# Side-chain changes in a minibinder against a Spongiibacter CULT domain

The target is a CULT domain-containing protein from Spongiibacter.

Target sequence: MSDTPVDPALSKWLETLDEGDEHYLYCQQCAAAITRENARQEINGQHRHRFINPAAVVYEVCCFASAPGVDISGEATREHSWFPAHSWQYAHCIDCASHLGWYFERDGQQAFFALIDARITSH

Starting binder sequence: RAEELIRRARAVFEEAKRAKTKRRFEELMAEVARLIREVLEEDPDLQLAPAGEEYDEAIRRAEEL

Modelled complex:
Amino acid sequence: MSDTPVDPALSKWLETLDEGDEHYLYCQQCAAAITRENARQEINGQHRHRFINPAAVVYEVCCFASAPGVDISGEATREHSWFPAHSWQYAHCIDCASHLGWYFERDGQQAFFALIDARITSH
Amino acid sequence: RAEELIRRARAVFEEAKRAKTKRRFEELMAEVARLIREVLEEDPDLQLAPAGEEYDEAIRRAEEL
Repeated sequence: MSDTPVDPALSKWLETLDEGDEHYLYCQQCAAAITRENARQEINGQHRHRFINPAAVVYEVCCFASAPGVDISGEATREHSWFPAHSWQYAHCIDCASHLGWYFERDGQQAFFALIDARITSH
Repeated sequence: RAEELIRRARAVFEEAKRAKTKRRFEELMAEVARLIREVLEEDPDLQLAPAGEEYDEAIRRAEEL
């Protein structure tokens, strides 16, 4: 067994892998891999957000830095945006096209995904 | 309080989906919008979301009335 770290950057990288959750989140409808637990992030200090849309549907969403399993579609718009100054596009499961959430971006800011909690699953 | 308003707004939207005239649909949707505004005032953690497929379908159906 090796106990001699060679490079501080490598050690930090290995620490990231050890803390990384290998658990994936899957499309509830078709089980395609959508994102990883360790991609979760906080927006405005919160990971979970509750929203109500124009049809009076309440969504509980979780925010992620990445979601490789979604397909982003439509022109970006700011209409009814949950996050001020952000534009958004629909995000659908790349395999079954189920609507999983939204992709948000702001000029010069890191983009993020807001995925509907009830439409992704850890199992 | 906000939960009651949400349920009421949802019920009004469901009635709007069954409207038989464009005028009735618009009246009901105006009421939904008013209720949602009240919800947002009552629940500071709740924010307005983008329109979804259900809303878009309701609008499309109403255009045929």

All structures and binding outcomes described here are computed predictions, not measurements.

## The binder's loop and the helices before it

The first variant carries Phe13→Trp and Leu48→Met in the binder, and its predicted binding is on a par with the starting design, the current lead. Position 13, in the first helix, rests on target Ala55 with either ring. In the loop, Met48 trades leucine's contact with target Asn53 for target Ile52 and Pro54. Both changes preserve hydrophobic character, which may explain their tolerance, but neither is kept.

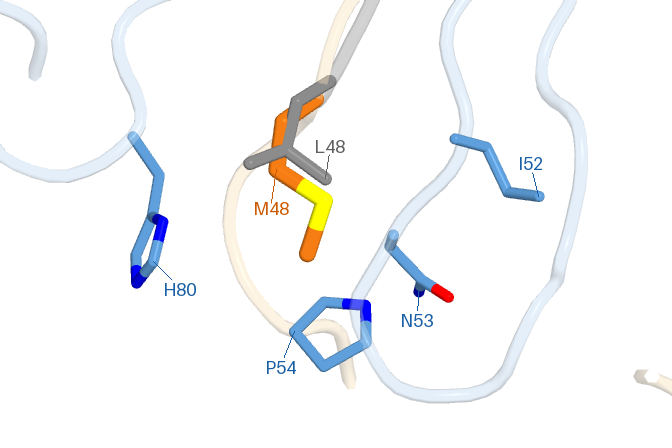
Leu48→Met near target Ile52, Asn53, Pro54 and His80, with the old side chain gray, the new one orange and target residues blue. Each close-up shows one of several predicted models, with close polar atoms joined by dashes; the discussion ignores those that don't recur across predictions.

With Leu48→Phe alone, the modelled association seems to hold. The ring extends from target Asn53 to Pro54, His80 and Trp82, but other contacts lapse, including that of binder Pro50 with target Trp82. Gains and losses may cancel, and the current lead stands.

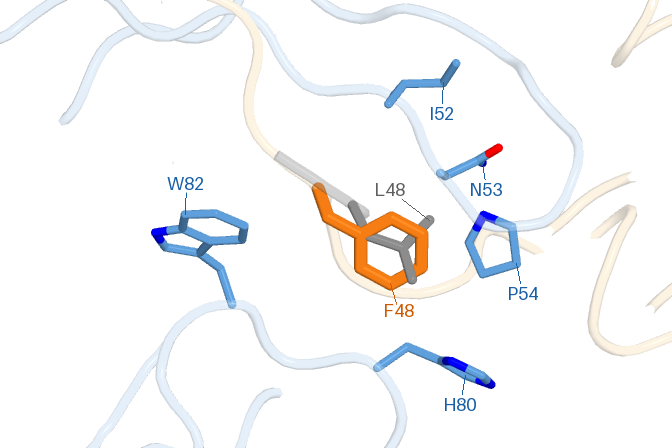
Leu48→Phe with target Ile52, Asn53, Pro54, His80 and Trp82.

The combination of Ile36→Ala, Leu46→Phe and Pro50→Asn impairs predicted binding and is set aside. No reliable complex emerges, so only the original contacts offer guidance. Binder Ile36, in the second helix, covers target Ile52, Pro54 and Ala56. In the loop, Leu46 lies along target Arg50, Phe51 and Ile52, and Pro50 meets target Trp82, Trp88 and Trp102. Any of these close fits could be spoiled.

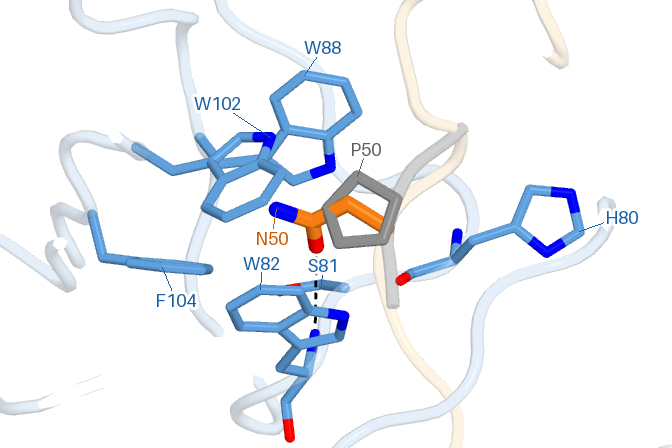
Pro50→Asn with target His80, Trp82, Trp88, Trp102 and Phe104.

Introducing Asp43→Ser with Leu48→Phe gives no appreciable shift in computed binding, and the current lead is retained. The binder's loop loses the salt bridge from position 43 to target Arg50, but its Asp45 forms one instead, perhaps compensating. Binder Phe48 again reaches target Asn53, Pro54 and His80.

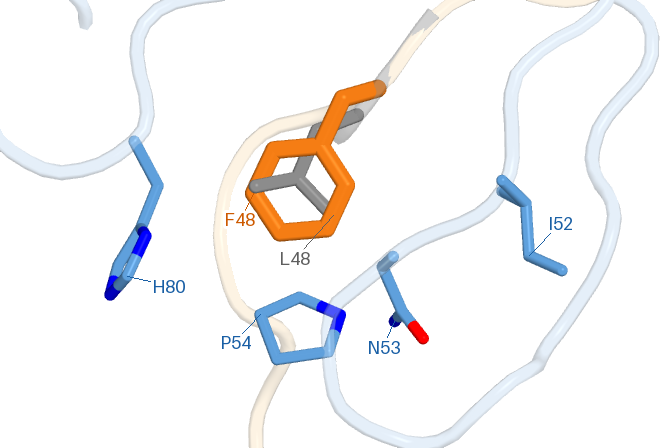
Leu48→Phe with target Ile52, Asn53, Pro54 and His80.

When Asp43→Tyr is paired with Leu46→Val, predicted binding drops below the current lead. The binder's placement becomes uncertain. Tyrosine cannot form the salt bridge to target Arg50, and the shorter valine may cover less of that strand. Since the previous variant tolerates losing Asp43, the missing charge alone seems an insufficient explanation.

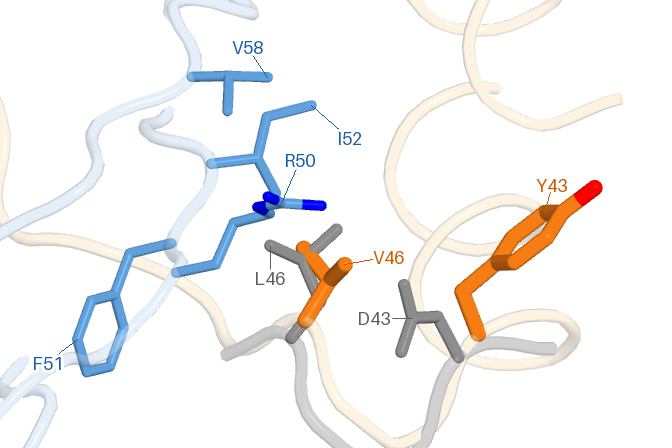
Leu46→Val and Asp43→Tyr with target Arg50, Phe51, Ile52 and Val58.

Ile36→Tyr with Ala49→Val is predicted to reduce affinity sharply, and neither is adopted. The model settles on no dependable arrangement. Binder Ala49, in the loop, sits against target Phe51, Asn53 and Trp82 while its backbone hydrogen-bonds to target Ile52. A branched valine might obstruct that approach, or tyrosine might crowd the patch that binder Ile36 covers.

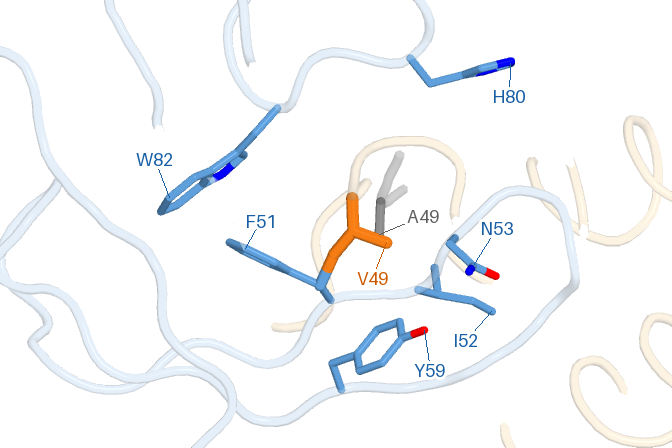
Ala49→Val with target Phe51, Ile52, Asn53, Tyr59, His80 and Trp82.

## Where the loop meets the third helix

For the variant combining Ala49→Gly and Glu53→Pro, the result is a predicted gain over the current lead. Binder Gly49 gives up alanine's packing but keeps the backbone bond to target Ile52. At the start of the third helix, Pro53 rests on target His99, where glutamate only grazed target His92. Binder Ala51 shifts from target Pro54 and Tyr90 toward Trp88 and Trp102. Glycine may let the loop settle while proline steadies the helix, though their effects cannot be separated. Both are carried forward.

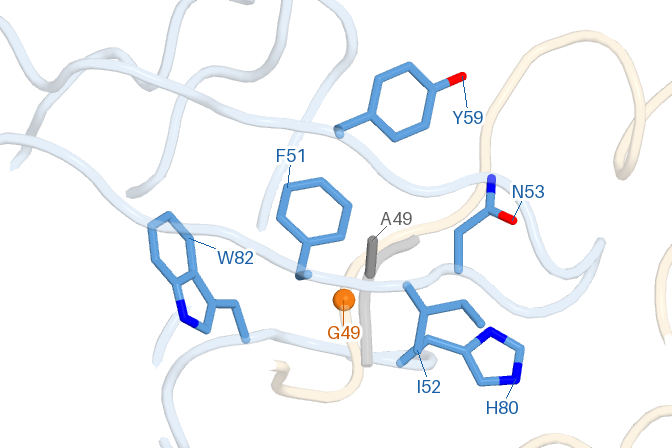
Ala49→Gly with target Phe51, Ile52, Asn53, Tyr59, His80 and Trp82.

With Ala51→Tyr and Glu54→Trp, the modelled association deteriorates severely, and the current lead stands. No trustworthy complex is obtained. The binder's loop residue Ala51 had touched target Trp88 and bonded through its backbone to target Trp102, while Glu54, in the third helix, only brushed target Val57. Rigid rings may be difficult to accommodate at either site.

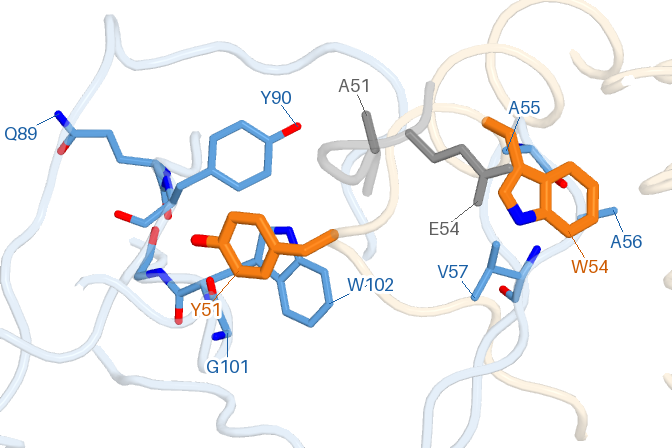
Ala51→Tyr and Glu54→Trp, laid onto the earlier design's pose, near target Ala55, Val57, Tyr90 and Trp102.

Arg10→Ile together with Pro53→Val weakens predicted binding and is not retained. In the binder's first helix, Ile10 still touches target Ala56 but cannot supply arginine's hydrogen bond to the backbone of target Ala55. Binder Val53 leaves target His99 and hardly reaches Tyr90. Either loss could account for the decline.

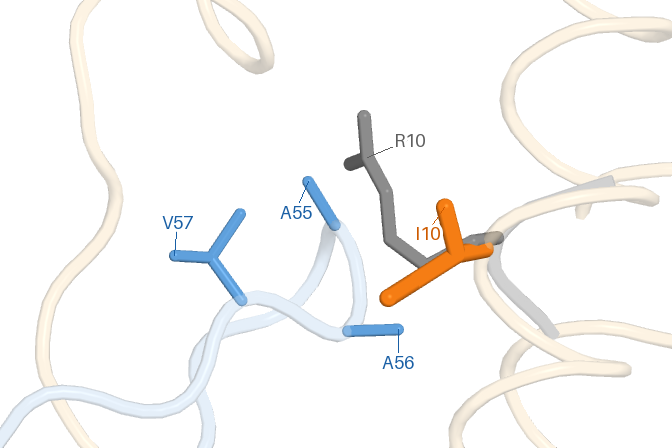
Arg10→Ile with target Ala55, Ala56 and Val57.

Introducing Ala9→Leu, Pro50→Glu and Glu54→Asp brings a steep decline in computed binding, so all are discarded. Binder Glu50 abandons target Phe51, Trp88, Trp102 and Phe104, an aromatic cluster poorly suited to a carboxylate. In the first helix, Leu9 reaches target Ile52 and Ala56, but binder Ile36 loses both. Binder Asp54 gains contact with target Val57, evidently too little to compensate.

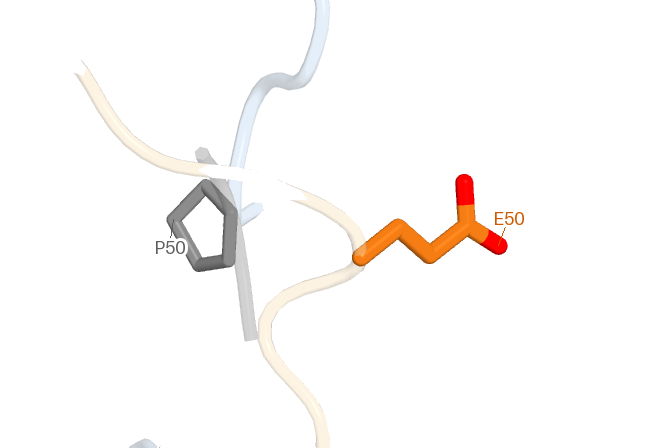
Pro50→Glu, with the old binder laid onto the new pose and no target residue close enough to draw.

When Gly52→Lys is tried alone, predicted binding falls, and the glycine stays. This last residue of the binder's loop had a backbone hydrogen bond to target Tyr90. Lysine loses it and brings a positive charge near target Arg119, making repulsion a plausible cause.

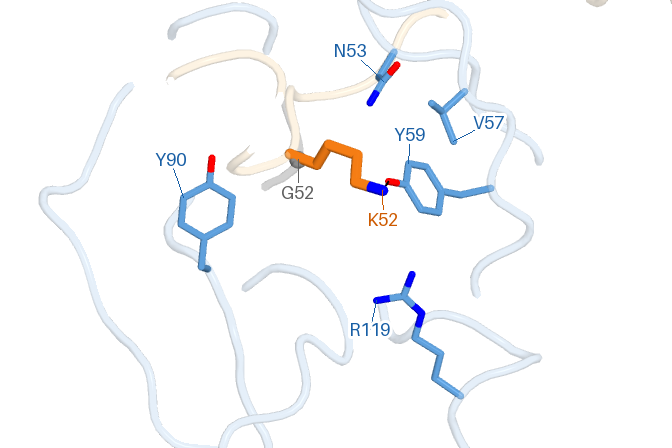
Gly52→Lys with target Asn53, Val57, Tyr59, Tyr90 and Arg119.

## Around the target's Arg50–Val58 segment

Ala9→Ser is predicted to be neutral for affinity and is not adopted. Both small side chains only skim target Ala56 from the binder's first helix, so the added hydroxyl probably has little to gain or disturb.

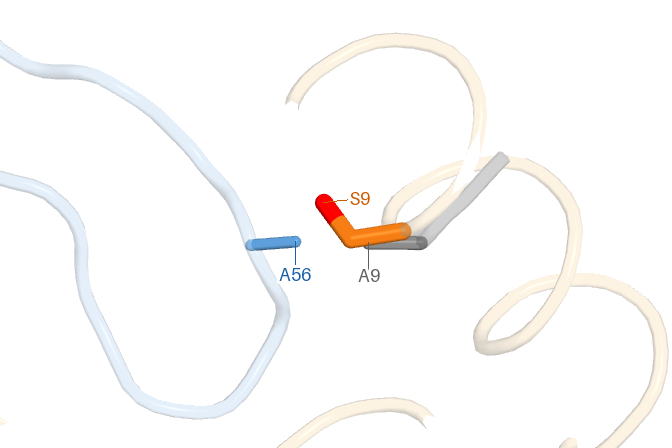
Ala9→Ser beside target Ala56.

Leu48→Phe is examined again, now alongside the binder's Gly49 and Pro53, and the result is a predicted gain. In this background leucine makes only glancing contacts, whereas phenylalanine packs against target Ile52, Asn53, Pro54 and His80. Binder Pro50 also regains target Trp82. The altered loop apparently leaves room that the ring can usefully fill, which would explain why the same change was neutral earlier. This variant becomes the current lead.

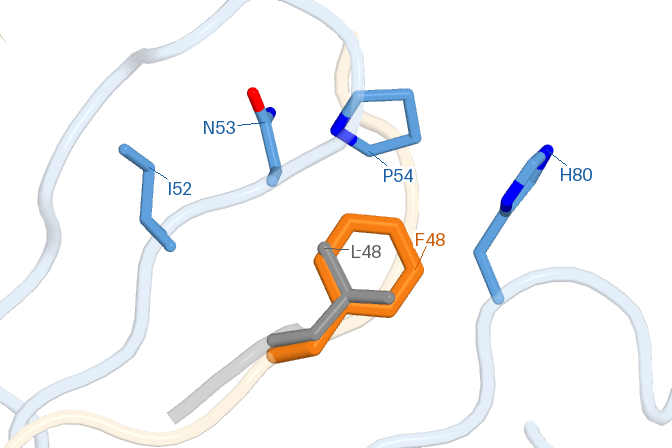
Leu48→Phe with target Ile52, Asn53, Pro54 and His80.

With Arg10→Trp and Glu54→Ile, the modelled association deteriorates greatly, and both are rejected. The binder has no well-defined position on the target. Tryptophan may be unable to reproduce arginine's bond to the backbone of target Ala55 while lying along target Ala56 and Val57. The slight contact of binder Glu54 with target Val57 says little about isoleucine's part.

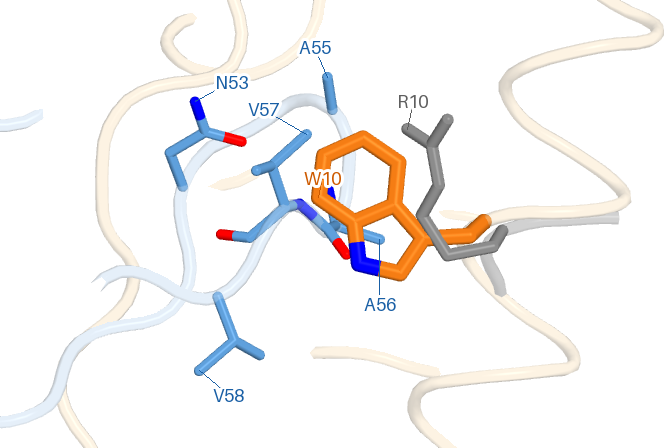
Arg10→Trp, laid onto the earlier design's pose, with target Asn53, Ala55, Ala56, Val57 and Val58.

The set Ala9→Met, Leu46→Val and Asp56→Leu strongly impairs predicted binding, leaving the current lead in place. Binder Met9 reaches target Ile52 and Ala56 as binder Ile36 loses them, echoing Leu9 and suggesting competition for one surface. Binder Val46 holds target Ile52 but releases Arg50 and Phe51. In the third helix, Leu56 still touches target Tyr90 but lacks aspartate's hydrogen bond to it.

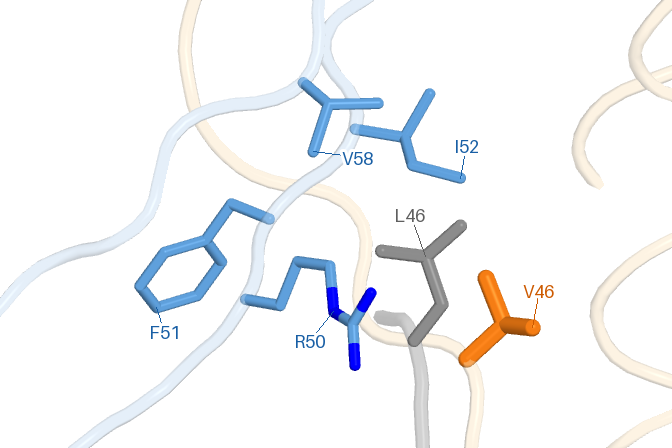
Leu46→Val with target Arg50, Phe51, Ile52 and Val58.

Introducing Gln47→Leu with Pro53→Thr gives a decline in computed binding, and neither is kept. In the binder's loop, Leu47 preserves the backbone pairing with target Arg50 and Ile52 but loses glutamine's hydrogen bonds to target His49 and Trp82. Binder Thr53, like valine before it, no longer rests on target His99. Either loss may matter.

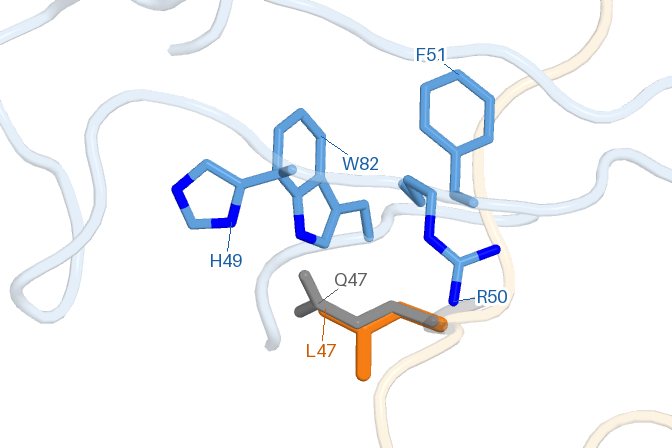
Gln47→Leu with target His49, Arg50, Phe51 and Trp82.

## The target's aromatic cluster and its rim

When Leu46→Thr and Pro50→Tyr are tried, predicted binding drops below the current lead. Binder Thr46 gains a hydrogen bond to target Arg50 but loses Phe51. Binder Tyr50 lies against target Pro54 and His80, away from the tryptophans, which suggests that a large ring cannot simply take the compact proline's place.

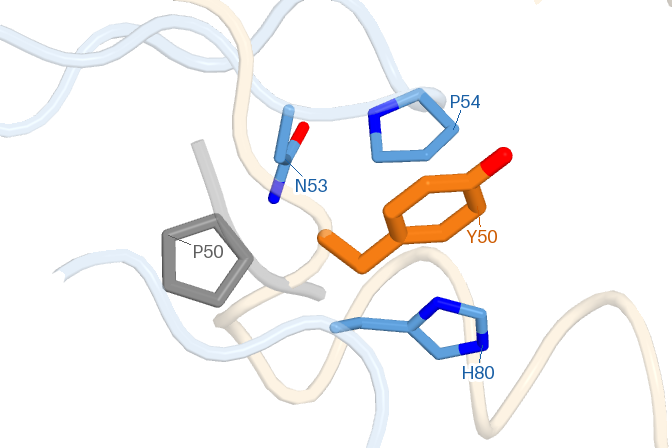
Pro50→Tyr, with the old binder laid onto the new pose, near target Asn53, Pro54 and His80.

Leu40→Asn, Phe48→Tyr and Pro50→Lys together are predicted to reduce affinity markedly and are dropped. The polar Asn40, in the binder's second helix, gives up leucine's contact with target Ile52, and binder Tyr48 loses target His80. Binder Lys50 meets His80 instead of the aromatic cluster. The loss of hydrophobic packing is a likely cause, although no single change is isolated.

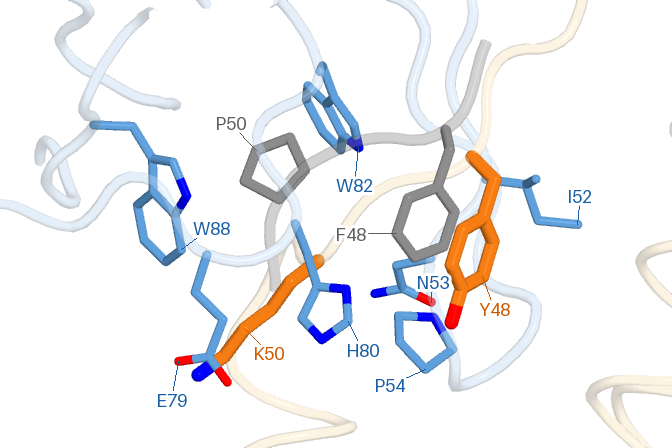
Pro50→Lys and Phe48→Tyr with target Ile52, Pro54, His80, Trp82 and Trp88.

For the variant carrying Ile6→Ala, Ala51→Arg and Gly52→Asn, the result is a predicted gain over the current lead. Binder Arg51 keeps its contacts with target Trp88 and Trp102, and adds packing on target Pro54, a salt bridge to Glu79 and a hydrogen bond to Tyr90. Binder Asn52 retains the backbone bond to target Tyr90 and adds a hydrogen bond to Tyr59, without lysine's charge. In the first helix, Ala6 largely relinquishes target Val58. The new polar contacts plausibly outweigh that loss, and all three changes are carried forward.

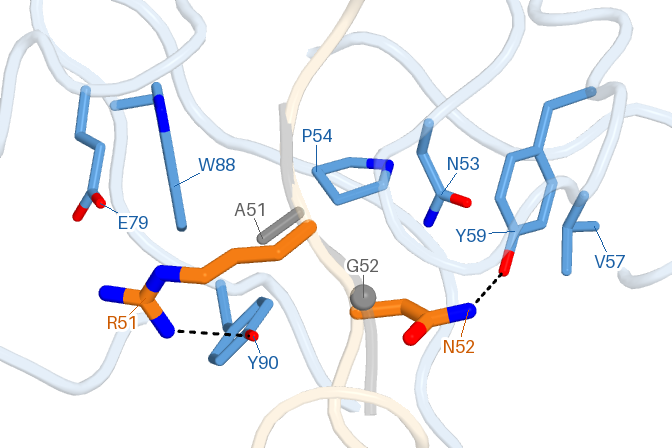
Ala51→Arg and Gly52→Asn with target Tyr59, Glu79, Trp88 and Tyr90.

## The complete interface

This last variant is the best overall, with a confidently modelled interface and far better predicted binding than the start. It carries Ile6→Ala, Leu48→Phe, Ala49→Gly, Ala51→Arg, Gly52→Asn and Glu53→Pro.

Final binder sequence: RAEELARRARAVFEEAKRAKTKRRFEELMAEVARLIREVLEEDPDLQFGPRNPEYDEAIRRAEEL

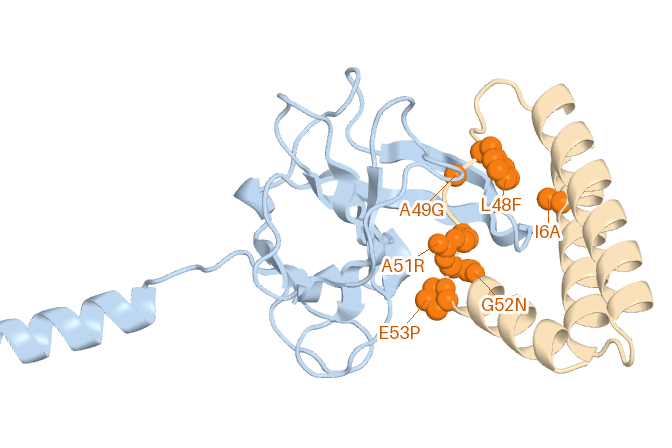
The final complex, with the target pale blue, the binder pale orange and side chains that differ from the start as orange spheres.

The predictions favor a binder loop whose backbone, at positions 47 and 49, pairs with the target's Arg50–Ile52 strand. Binder Leu46, Phe48, Ile36 and Leu40 provide hydrophobic cover around target Ile52, with the phenylalanine helping once Gly49 and Pro53 are present. Binder Pro50 sits in the aromatic cluster, and every variant replacing it fares worse, although each also carries other changes.

At the rim, the predictions favor matched polar groups: binder Arg51 toward target Glu79, Asn52 toward Tyr59, Asp56 toward Tyr90 and Arg10 toward the backbone of Ala55. They argue against a positive charge at binder position 52. More tentatively, because the changes come in combinations, they disfavor bulk at binder positions 9 and 49, shorter side chains at 46, a rigid ring at 51, and replacing Gln47, Pro53 or Glu54.